# Nanobody substitutions against a bacterial DUF2203 protein

The target was a bacterial protein containing a DUF2203 domain. Its binding site comprised an arginine-rich N-terminal tail, a helical face and neighboring strands. All structures and outcomes here were predicted, and none rests on a binding measurement.

Target sequence: MRRRRRKPFQRYFTVAEANALIPELQKQILRLQAMLERLREEYGEKAQQVFQLEQRNGHPPEWEPSSVAEAIHKAVDELHTMGVILRDVEYGIVDFPHLRDGREVFLCWKLGEERVRYWHELNTGFNARKPLTEE

Starting nanobody: EVQLVESGGGTVQPGGSLRLSCEVSGTDYDIYGMGWDRQAPGKQRELVATIYDWGLIYYADSVKGRFAISRDKDKNTVYLEMNNLKPEDTAVYYCDVTLITGNPAEKERSWGQGTQVTVSS

Structure prediction before any mutation:
């Protein structure tokens, strides 16, 4: 059985490049959190049912939860277009593809942290973060 | 090649419960989302529920309040708790996964082979 070959990431960030994105990431994540909170307040838990845009193929629901859902998916897509990966919207966790000693890893940043100080292996997450200074 | 293994299907009476599970293996790609589709005989496949890695959950109107999706990230496994089952829920249930393959804005979707759920008196 043939394994699916890994495609390289579109972009690999240095620590300096990742730090340069923090002001924009903070802005976009806070905006995304505000959109989700507004959605929760207006539509309750039922509104979660309208967020699967990939399956809808251009036919939004009759009442406007689809326009908020589209804005939310667009905001996540905008983050991903920068080449970063949103891991957790509630805590604002973002990973940046990075090369460390020739290996692919993630630099990891959380909303509220002044700068990128941590990294972790591709198959791990936030709780497995290691300080950049230890390697 | 990515592999999806569904389990937990079966036959129950109306009002009964089942728990489906699906494990994703055979890939190094990051998971963007996991979910469940279903297809009843003579009907189109429909989305049932999706859980996005970054924190959003979606349910189809037909299952709201009765089904619950959850994920174990350590095991790359998604679950569907199905409660108060109705004859209309009879279908083959397919696990799906959406992967980030390289460019985080580019995603690829895969489905499992399905597990039968039958609700009959």
């Amino acid at each position: 059985m043939r394994r699916r070959r890994r495609k390289p990431f579109q972009r690999y960030f240095t620590v300096a490049e990742a730090n340069a994105l923090i002001p924009e990431l903070q802005k976009q994540i806070l905006r995304l959190q505000a959109m989700l909170e507004r959605l929760r307040e207006e539509y309750g838990e039922k509104a979660q049912q309208v967020f699967q845009l990939e399956q809808r193929n251009g036919h939004p629901p009759e009442w406007e939860p689809s326009s908020v859902a589209e804005a939310i998916h667009k905001a996540v897509d905008e983050l991903h277009t920068m080449g970063v990966i949103l891991r957790d919207v509630e805590y604002g966790i973002v990973d940046f593809p990075h090369l460390r000693d020739g290996r692919e890893v993630f630099l990891c940043w959380k909303l509220g942290e002044e700068r990128v100080r941590y990294w972790h292996e591709l198959n791990t997450g936030f709780n497995a973060r290691k300080p950049l200074t230890e390697e | 090649e990515v592999q999806l293994v569904e389990s937990g299907g079966g036959t129950v009476q109306p009002g009964g419960s089942l728990r489906l599970s699906c494990e994703v293996s055979g890939t190094d790609y990051d998971i963007y989302g996991m979910g469940w589709d279903r297809q009843a005989p003579g009907k189109q496949r429909e989305l049932v529920a999706t859980i996005y890695d970054w924190g959003l959950i979606y349910y189809a109107d037909s299952v709201k309040g009765r089904f619950a999706i959850s994920r174990d990230k350590d095991k790359n496994t998604v679950y569907l708790e199905m409660n108060n089952l109705k004859p209309e829920d009879t279908a083959v249930y397919y696990c799906d996964v959406t992967l980030i393959t390289g460019n985080p804005a580019e995603k690829e979707r895969s489905w499992g082979q399905g597990t039968q759920v039958t609700v009959s008196s």

Numbering is sequential along each chain and follows no antibody scheme. Every substitution was in the nanobody, and each mutant was built on and compared with the baseline, the best design up to that point.

## CDR1 and CDR3 along the tail

Y29D, in CDR1, was predicted to bind more tightly. Tyr29 had rested against target Arg6 and hydrogen-bonded to the backbone of target Lys7, whereas Asp29 formed a salt bridge with target Arg4. A carboxylate probably suited this strongly basic segment better than an aromatic ring. The mutant became the baseline.

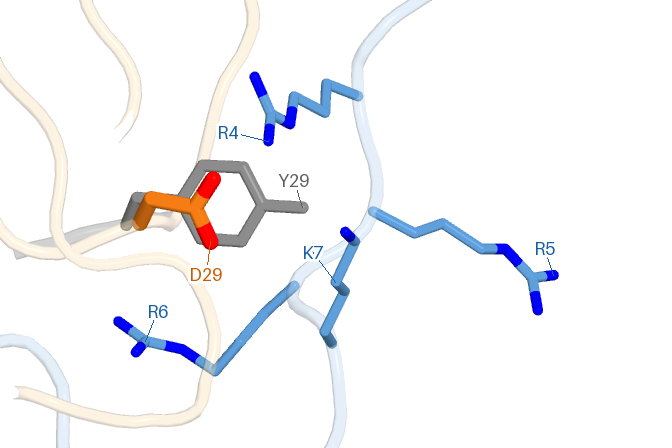
Y29D is shown with target Arg4, Arg5, Arg6 and Lys7, with the old side chain gray, the new one orange and target residues blue. The close-ups each come from a single predicted structure, whose polar contacts are dashed; the discussion ignores those that don't recur across predictions.

T101N, in CDR3, ranked about the same. Thr101 had only grazed target Arg4 and Lys7. Asn101 packed against Lys7, but the pose shifted and binder Ile100 lost contact with target Ile85, possibly canceling any gain. The substitution was not kept.

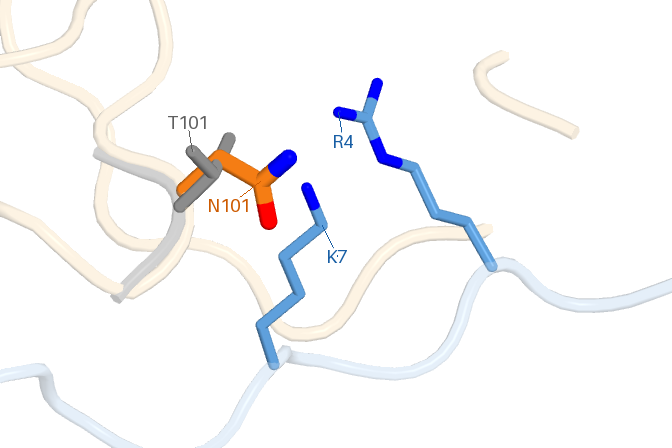
T101N is shown with target Arg4 and Lys7.

G102L was strongly disfavored by the calculation. Gly102 of CDR3 had made a main-chain hydrogen bond with target Gln10, and the mutant could not be placed reliably on the target. Such a close backbone approach may have left no room for a leucine side chain.

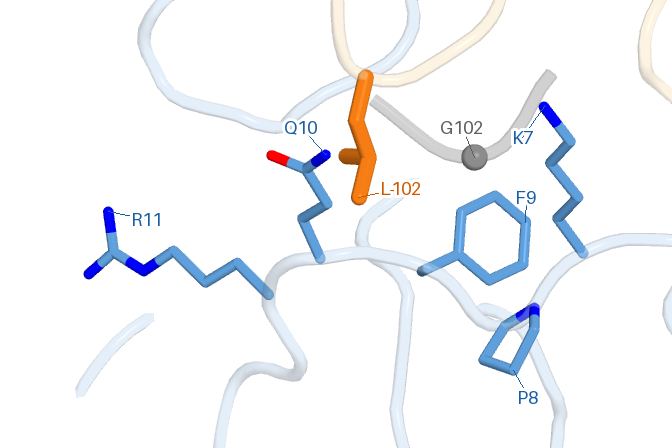
G102L is overlaid on the earlier design's pose, beside target Lys7 through Arg11.

## The helical face and the tail

Y32F/L56V/T101A ranked worse. In CDR1, Phe32 kept the tyrosine's packing against target His80 but not Val76. In CDR2, Val56 touched target Phe51 as leucine had. Ala101 gave up threonine's faint contacts with the tail, and binder Ile100 left target Ile85. The combination showed thinner packing but did not identify a responsible substitution.

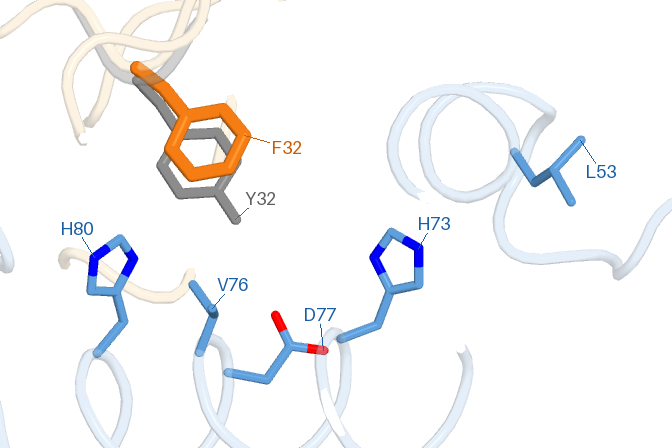
Y32F from the triple mutant is shown with target His73, Val76, Asp77 and His80.

Y32F alone left predicted affinity essentially unchanged and was not adopted. Phenylalanine lay against target Val76 and His80 just as tyrosine did, suggesting that the hydroxyl added little. The triple mutant's decline therefore probably involved its other substitutions.

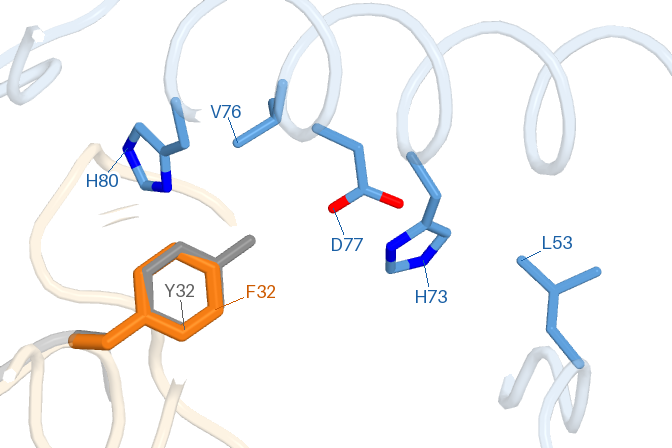
The single substitution Y32F is shown with target His73, Val76, Asp77 and His80.

D29S was expected to reduce affinity. The salt bridge to target Arg4 disappeared, and Ser29 merely brushed target Arg6. A small polar side chain was apparently insufficient, pointing to negative charge as the useful feature at this CDR1 position.

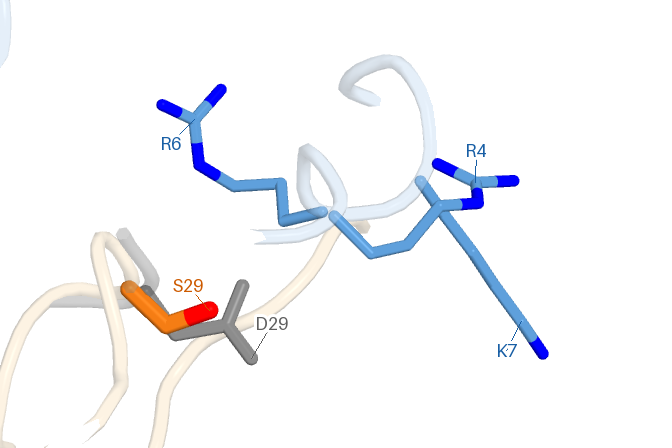
D29S is shown with target Arg4, Arg6 and Lys7.

## Contacts across the CDR loops

Y58R/L99F/E106P ranked far worse. In CDR2, Arg58 touched target Phe51 and Pro65, where tyrosine had touched Gln49 and Phe51. In CDR3, Phe99 lost leucine's marginal contact with target Arg4, while Pro106, replacing a glutamate without a steady partner, just reached target Gln10.

The pose shifted, and binder Asn103 gained contacts with target Phe9 and Gly83. However, binder Gly102 and Asn103 both lost their hydrogen bonds to target Gln10, and binder Ile100 left target Ile85. This rearrangement of CDR3 may have explained the decline.

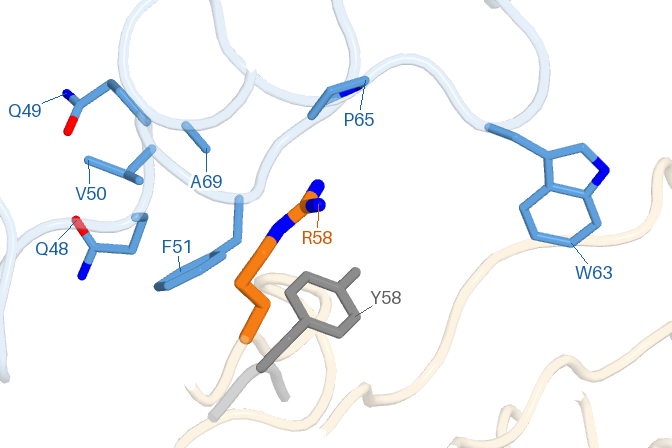
Y58R is shown with target Gln49, Phe51, Trp63 and Pro65.

G26S/T27V/A105L was predicted to bind more weakly. In CDR1, Gly26 had made a backbone hydrogen bond with target Arg4, and Thr27 had lightly touched target Arg3 and Arg4. Their replacements only skimmed target Arg2. In CDR3, Leu105 traded alanine's packing on target Thr81 for glancing contacts with Asp77 and Thr81.

The pose moved, separating binder Trp54, Pro104 and Lys107 from target Val89, Val84 and His80, respectively. The larger side chains seemed to have loosened the fit, although their effects were not separated.

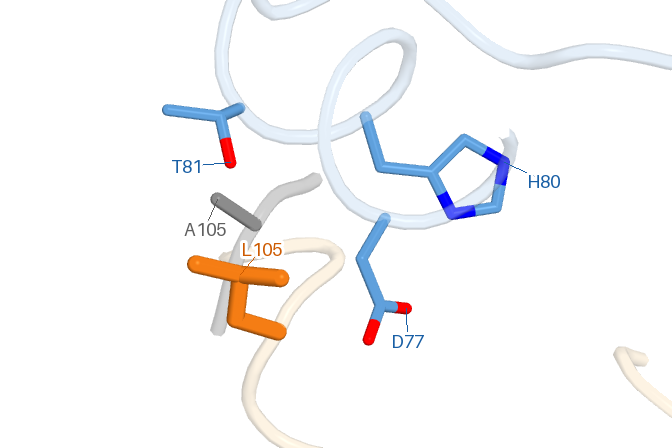
A105L is shown with target Asp77, His80 and Thr81.

For D28P/D29N/K107V, the calculation indicated much weaker binding and gave no dependable complex. Asp28 and Asp29 had formed salt bridges with target Arg3 and Arg4, and the Asp28 backbone had bonded to target Arg6. Lys107 of CDR3 had paired with target Asp77 and hydrogen-bonded to His80. Removing these complementary charges together was a plausible cause, as was proline's constraint on CDR1.

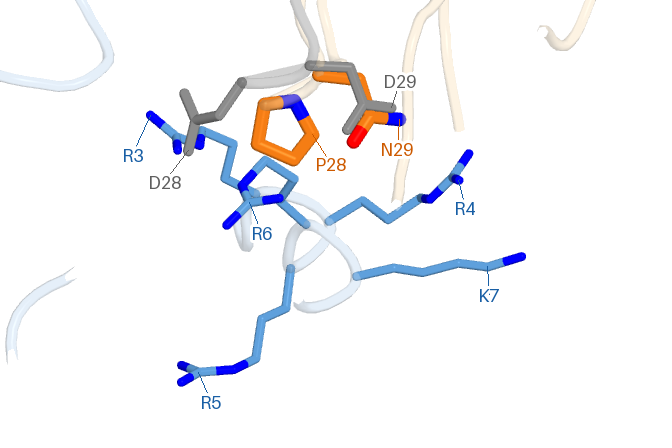
D28P/D29N is shown with target Arg3 through Lys7.

L99P was also heavily disfavored, with no trustworthy binding pose. Leu99 had made only slight contact with target Arg4, so its contacts did not explain the result. Proline, which restricts the backbone and lacks an amide hydrogen, may have distorted the base of CDR3.

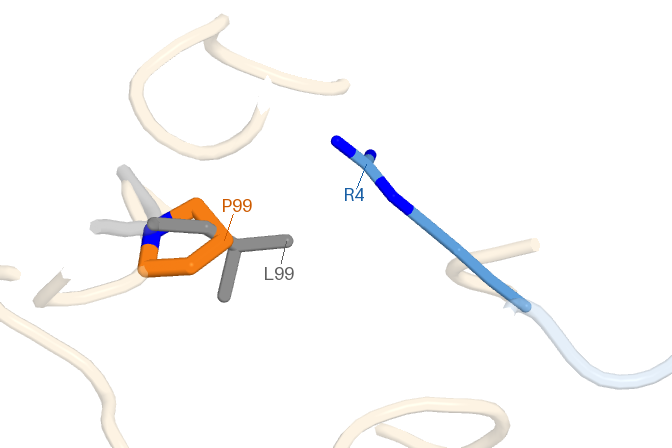
L99P is overlaid on the earlier design's pose, near target Arg4.

## CDR2 against the helices and strands

D53T/L56M was expected to enhance affinity. Thr53, like aspartate in the baseline, lay at the edge of contact with target Arg87. Met56 packed against target Leu36, whereas leucine had contacted Phe51. Methionine's flexible, nonpolar chain may have suited this hydrophobic helical surface, but neither substitution was tested alone. Although binder Ile100 lost its packing on target Ile85, the pair entered the baseline.

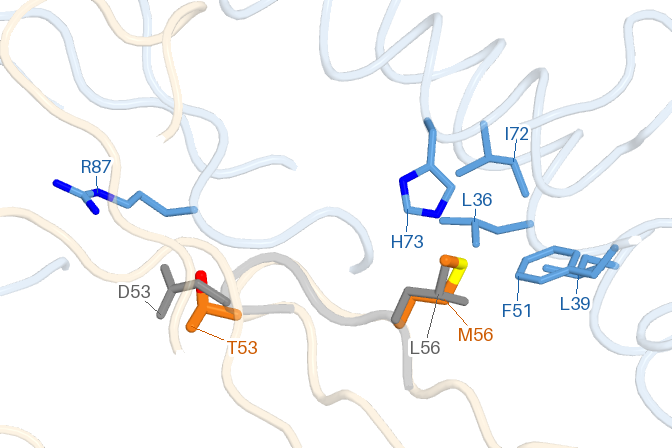
D53T/L56M is shown with target Leu36, Leu39, Phe51 and Arg87.

G55I/K107N ranked far worse, and its position on the target was uncertain. Gly55 had lain just within reach of target Val89, and Lys107 had formed a salt bridge with target Asp77. A branched side chain could have strained the CDR2 turn, and neutral asparagine could not preserve the ion pair. Either might have contributed.

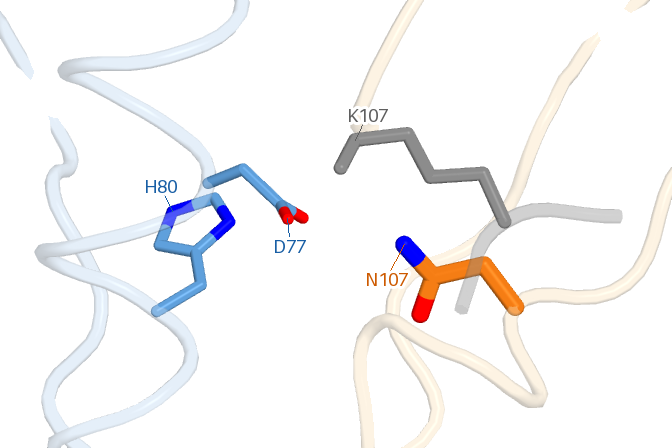
K107N is shown with target Asp77 and His80.

W54F/Y58E/T101P was favored by the calculation. Phe54 retained tryptophan's packing on target Val76, Leu86 and Val89 and its backbone hydrogen bond with Val89, and also reached Ile72. Glu58 packed against and hydrogen-bonded to target His73, replacing tyrosine's contact with Phe51. Pro101 turned threonine's faint contacts with target Arg4 and Phe9 into packing and a backbone hydrogen bond with Lys7.

In the shifted pose, binder Met56, Tyr59 and Asp61 gained contacts with target Leu39, Tyr43 and Trp63, respectively, while binder Gly102 lost its bond to target Gln10. Broader coverage of the helical face may have outweighed that loss. All three substitutions were carried forward.

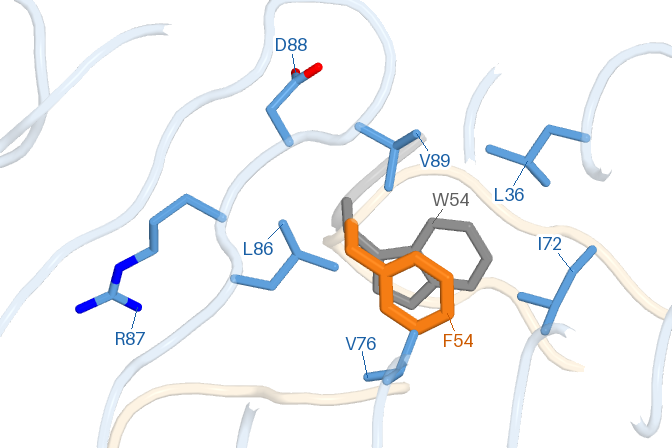
W54F is shown with target Ile72, Val76, Leu86 and Val89.

## CDR1 and CDR2 side chains

D29R was predicted to bind much more weakly. The salt bridge with target Arg4 was lost, and Arg29 found no steady partner. The pose shifted, breaking backbone hydrogen bonds from binder Glu1, Gly26 and Thr27 to the tail. Repulsion between like charges was a likely cause, consistent with the advantage of aspartate over tyrosine and serine.

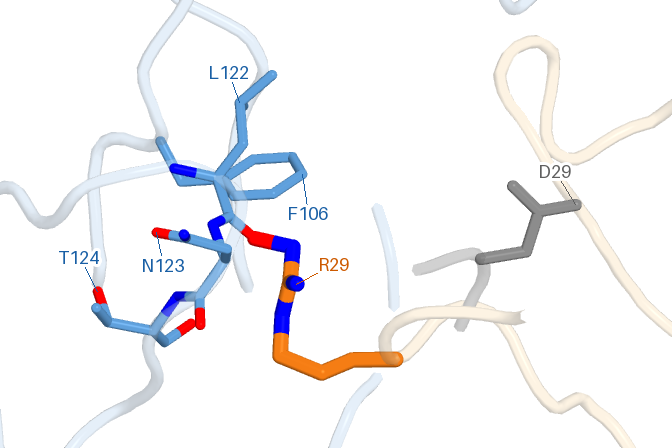
D29R is shown with the old binder overlaid on the new pose, near target Phe106, Leu122, Asn123 and Thr124.

With Y52R, the ranking fell sharply. Tyr52 of CDR2 had packed against target His73, which arginine scarcely reached. Binder Gly26, Thr27 and Asp28 also lost backbone hydrogen bonds to the tail. The ring probably offered the histidine a better packing surface, though this did not directly explain the distant losses.

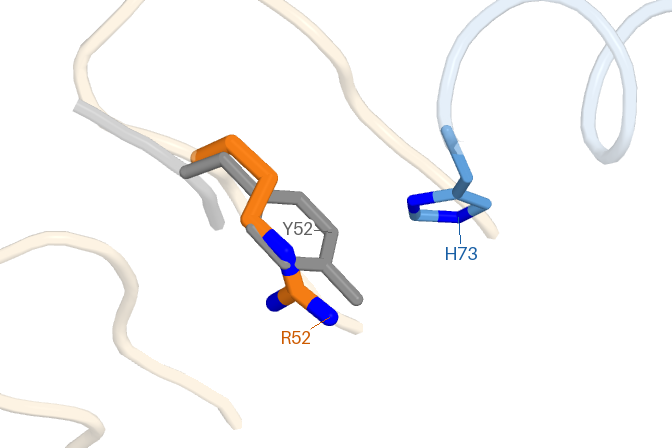
Y52R is shown with target His73.

T53L/G55S was expected to reduce affinity greatly, and no reliable pose emerged. Thr53 had only lightly contacted target Arg87, and Gly55 target Leu36 and Arg40, so lost contacts offered little explanation. Added bulk may have disturbed the turn carrying binder Phe54. Both mutants lacking Gly55 fared badly, but each included another substitution.

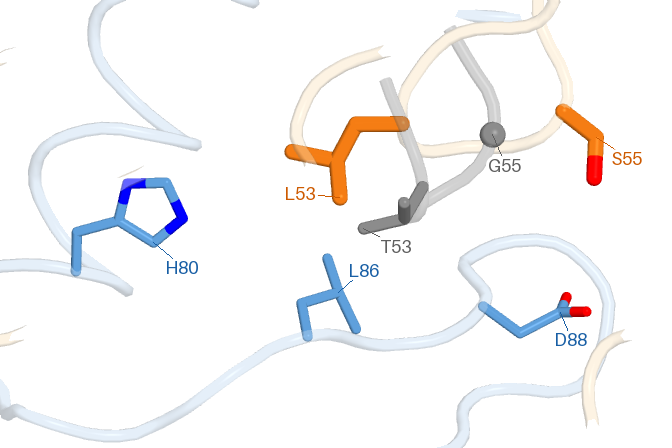
T53L/G55S is shown with target His80, Leu86 and Asp88.

D28W/M56Y/P104H ranked far worse and could not be modeled in a convincing complex. Asp28 had held the target tail through a salt bridge with Arg3 and backbone bonds to Arg4 and Arg6. Met56 had nestled among target Leu36, Leu39, Ile72 and His73, and Pro104 of CDR3 against target His80, Gly83, Val84 and Ile85. Bulky aromatic rings may have crowded any of these close-fitting sites.

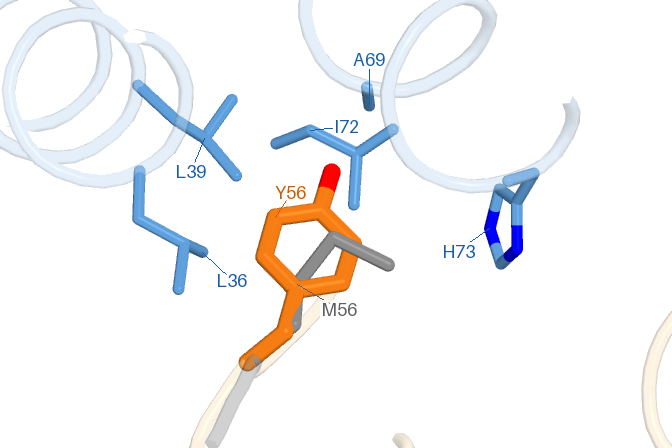
M56Y is overlaid on the earlier design's pose, among target Leu36, Leu39, Ile72 and His73.

The reversion E58Y was predicted to bind more weakly. Tyr58 made no steady contact in place of glutamate's hydrogen bond and packing with target His73. Binder Tyr32 gained a hydrogen bond to His73, but binder Tyr59 left target Tyr43, and framework Lys86 lost its salt bridge with target Glu54. This comparison isolated a benefit of Glu58 in this baseline, probably through its acceptance of a hydrogen bond from the histidine.

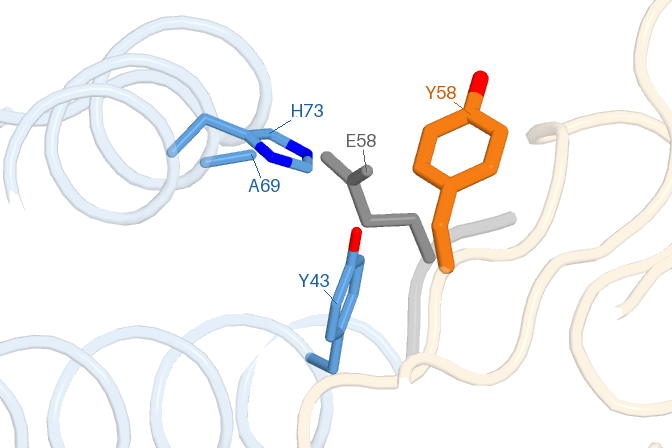
E58Y is shown with target Tyr43, Ala69 and His73.

## The resulting interface

The best design carried Y29D/D53T/W54F/L56M/Y58E/T101P. It ranked far better than the starting nanobody, and its interface was predicted with confidence.

Final nanobody: EVQLVESGGGTVQPGGSLRLSCEVSGTDDDIYGMGWDRQAPGKQRELVATIYTFGMIEYADSVKGRFAISRDKDKNTVYLEMNNLKPEDTAVYYCDVTLIPGNPAEKERSWGQGTQVTVSS

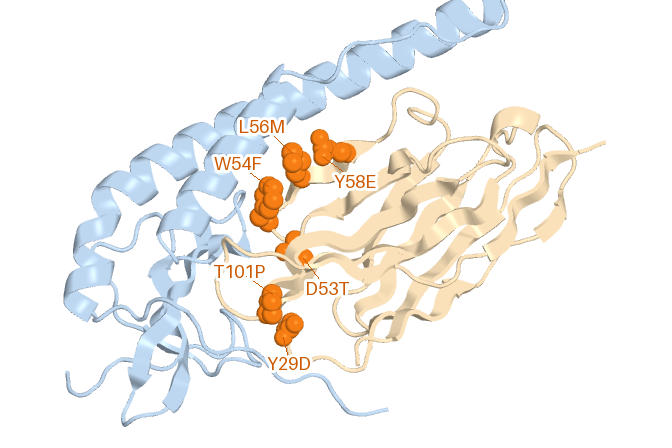
The whole final complex is shown with the target pale blue, the binder pale orange and side chains that differ from the start as orange spheres.

The predictions favored an acidic surface facing the target's basic tail. Binder Asp28, Asp29, Asp30 and Glu108 formed salt bridges there, supported by backbone hydrogen bonds from CDR1 and Pro101. The evidence for negative charge was clearest at position 29.

On the helices and strands, the favored design placed nonpolar Phe54 against target Ile72, Val76, Leu86 and Val89, and flexible Met56 against Leu36, Leu39 and Ile72. Target His73 was best served by aromatic Tyr52 and hydrogen-bonding Glu58. Target His80 was met by compact Pro104, polar Lys107 and a ring at position 32, where tyrosine and phenylalanine ranked similarly.

The calculations argued against arginine at binder positions 29 and 52, proline at 99 and leucine at 102. With less certainty, because these substitutions came only in combinations, they also favored keeping Gly55 and Lys107 and avoiding bulky rings at positions 28, 56 and 104.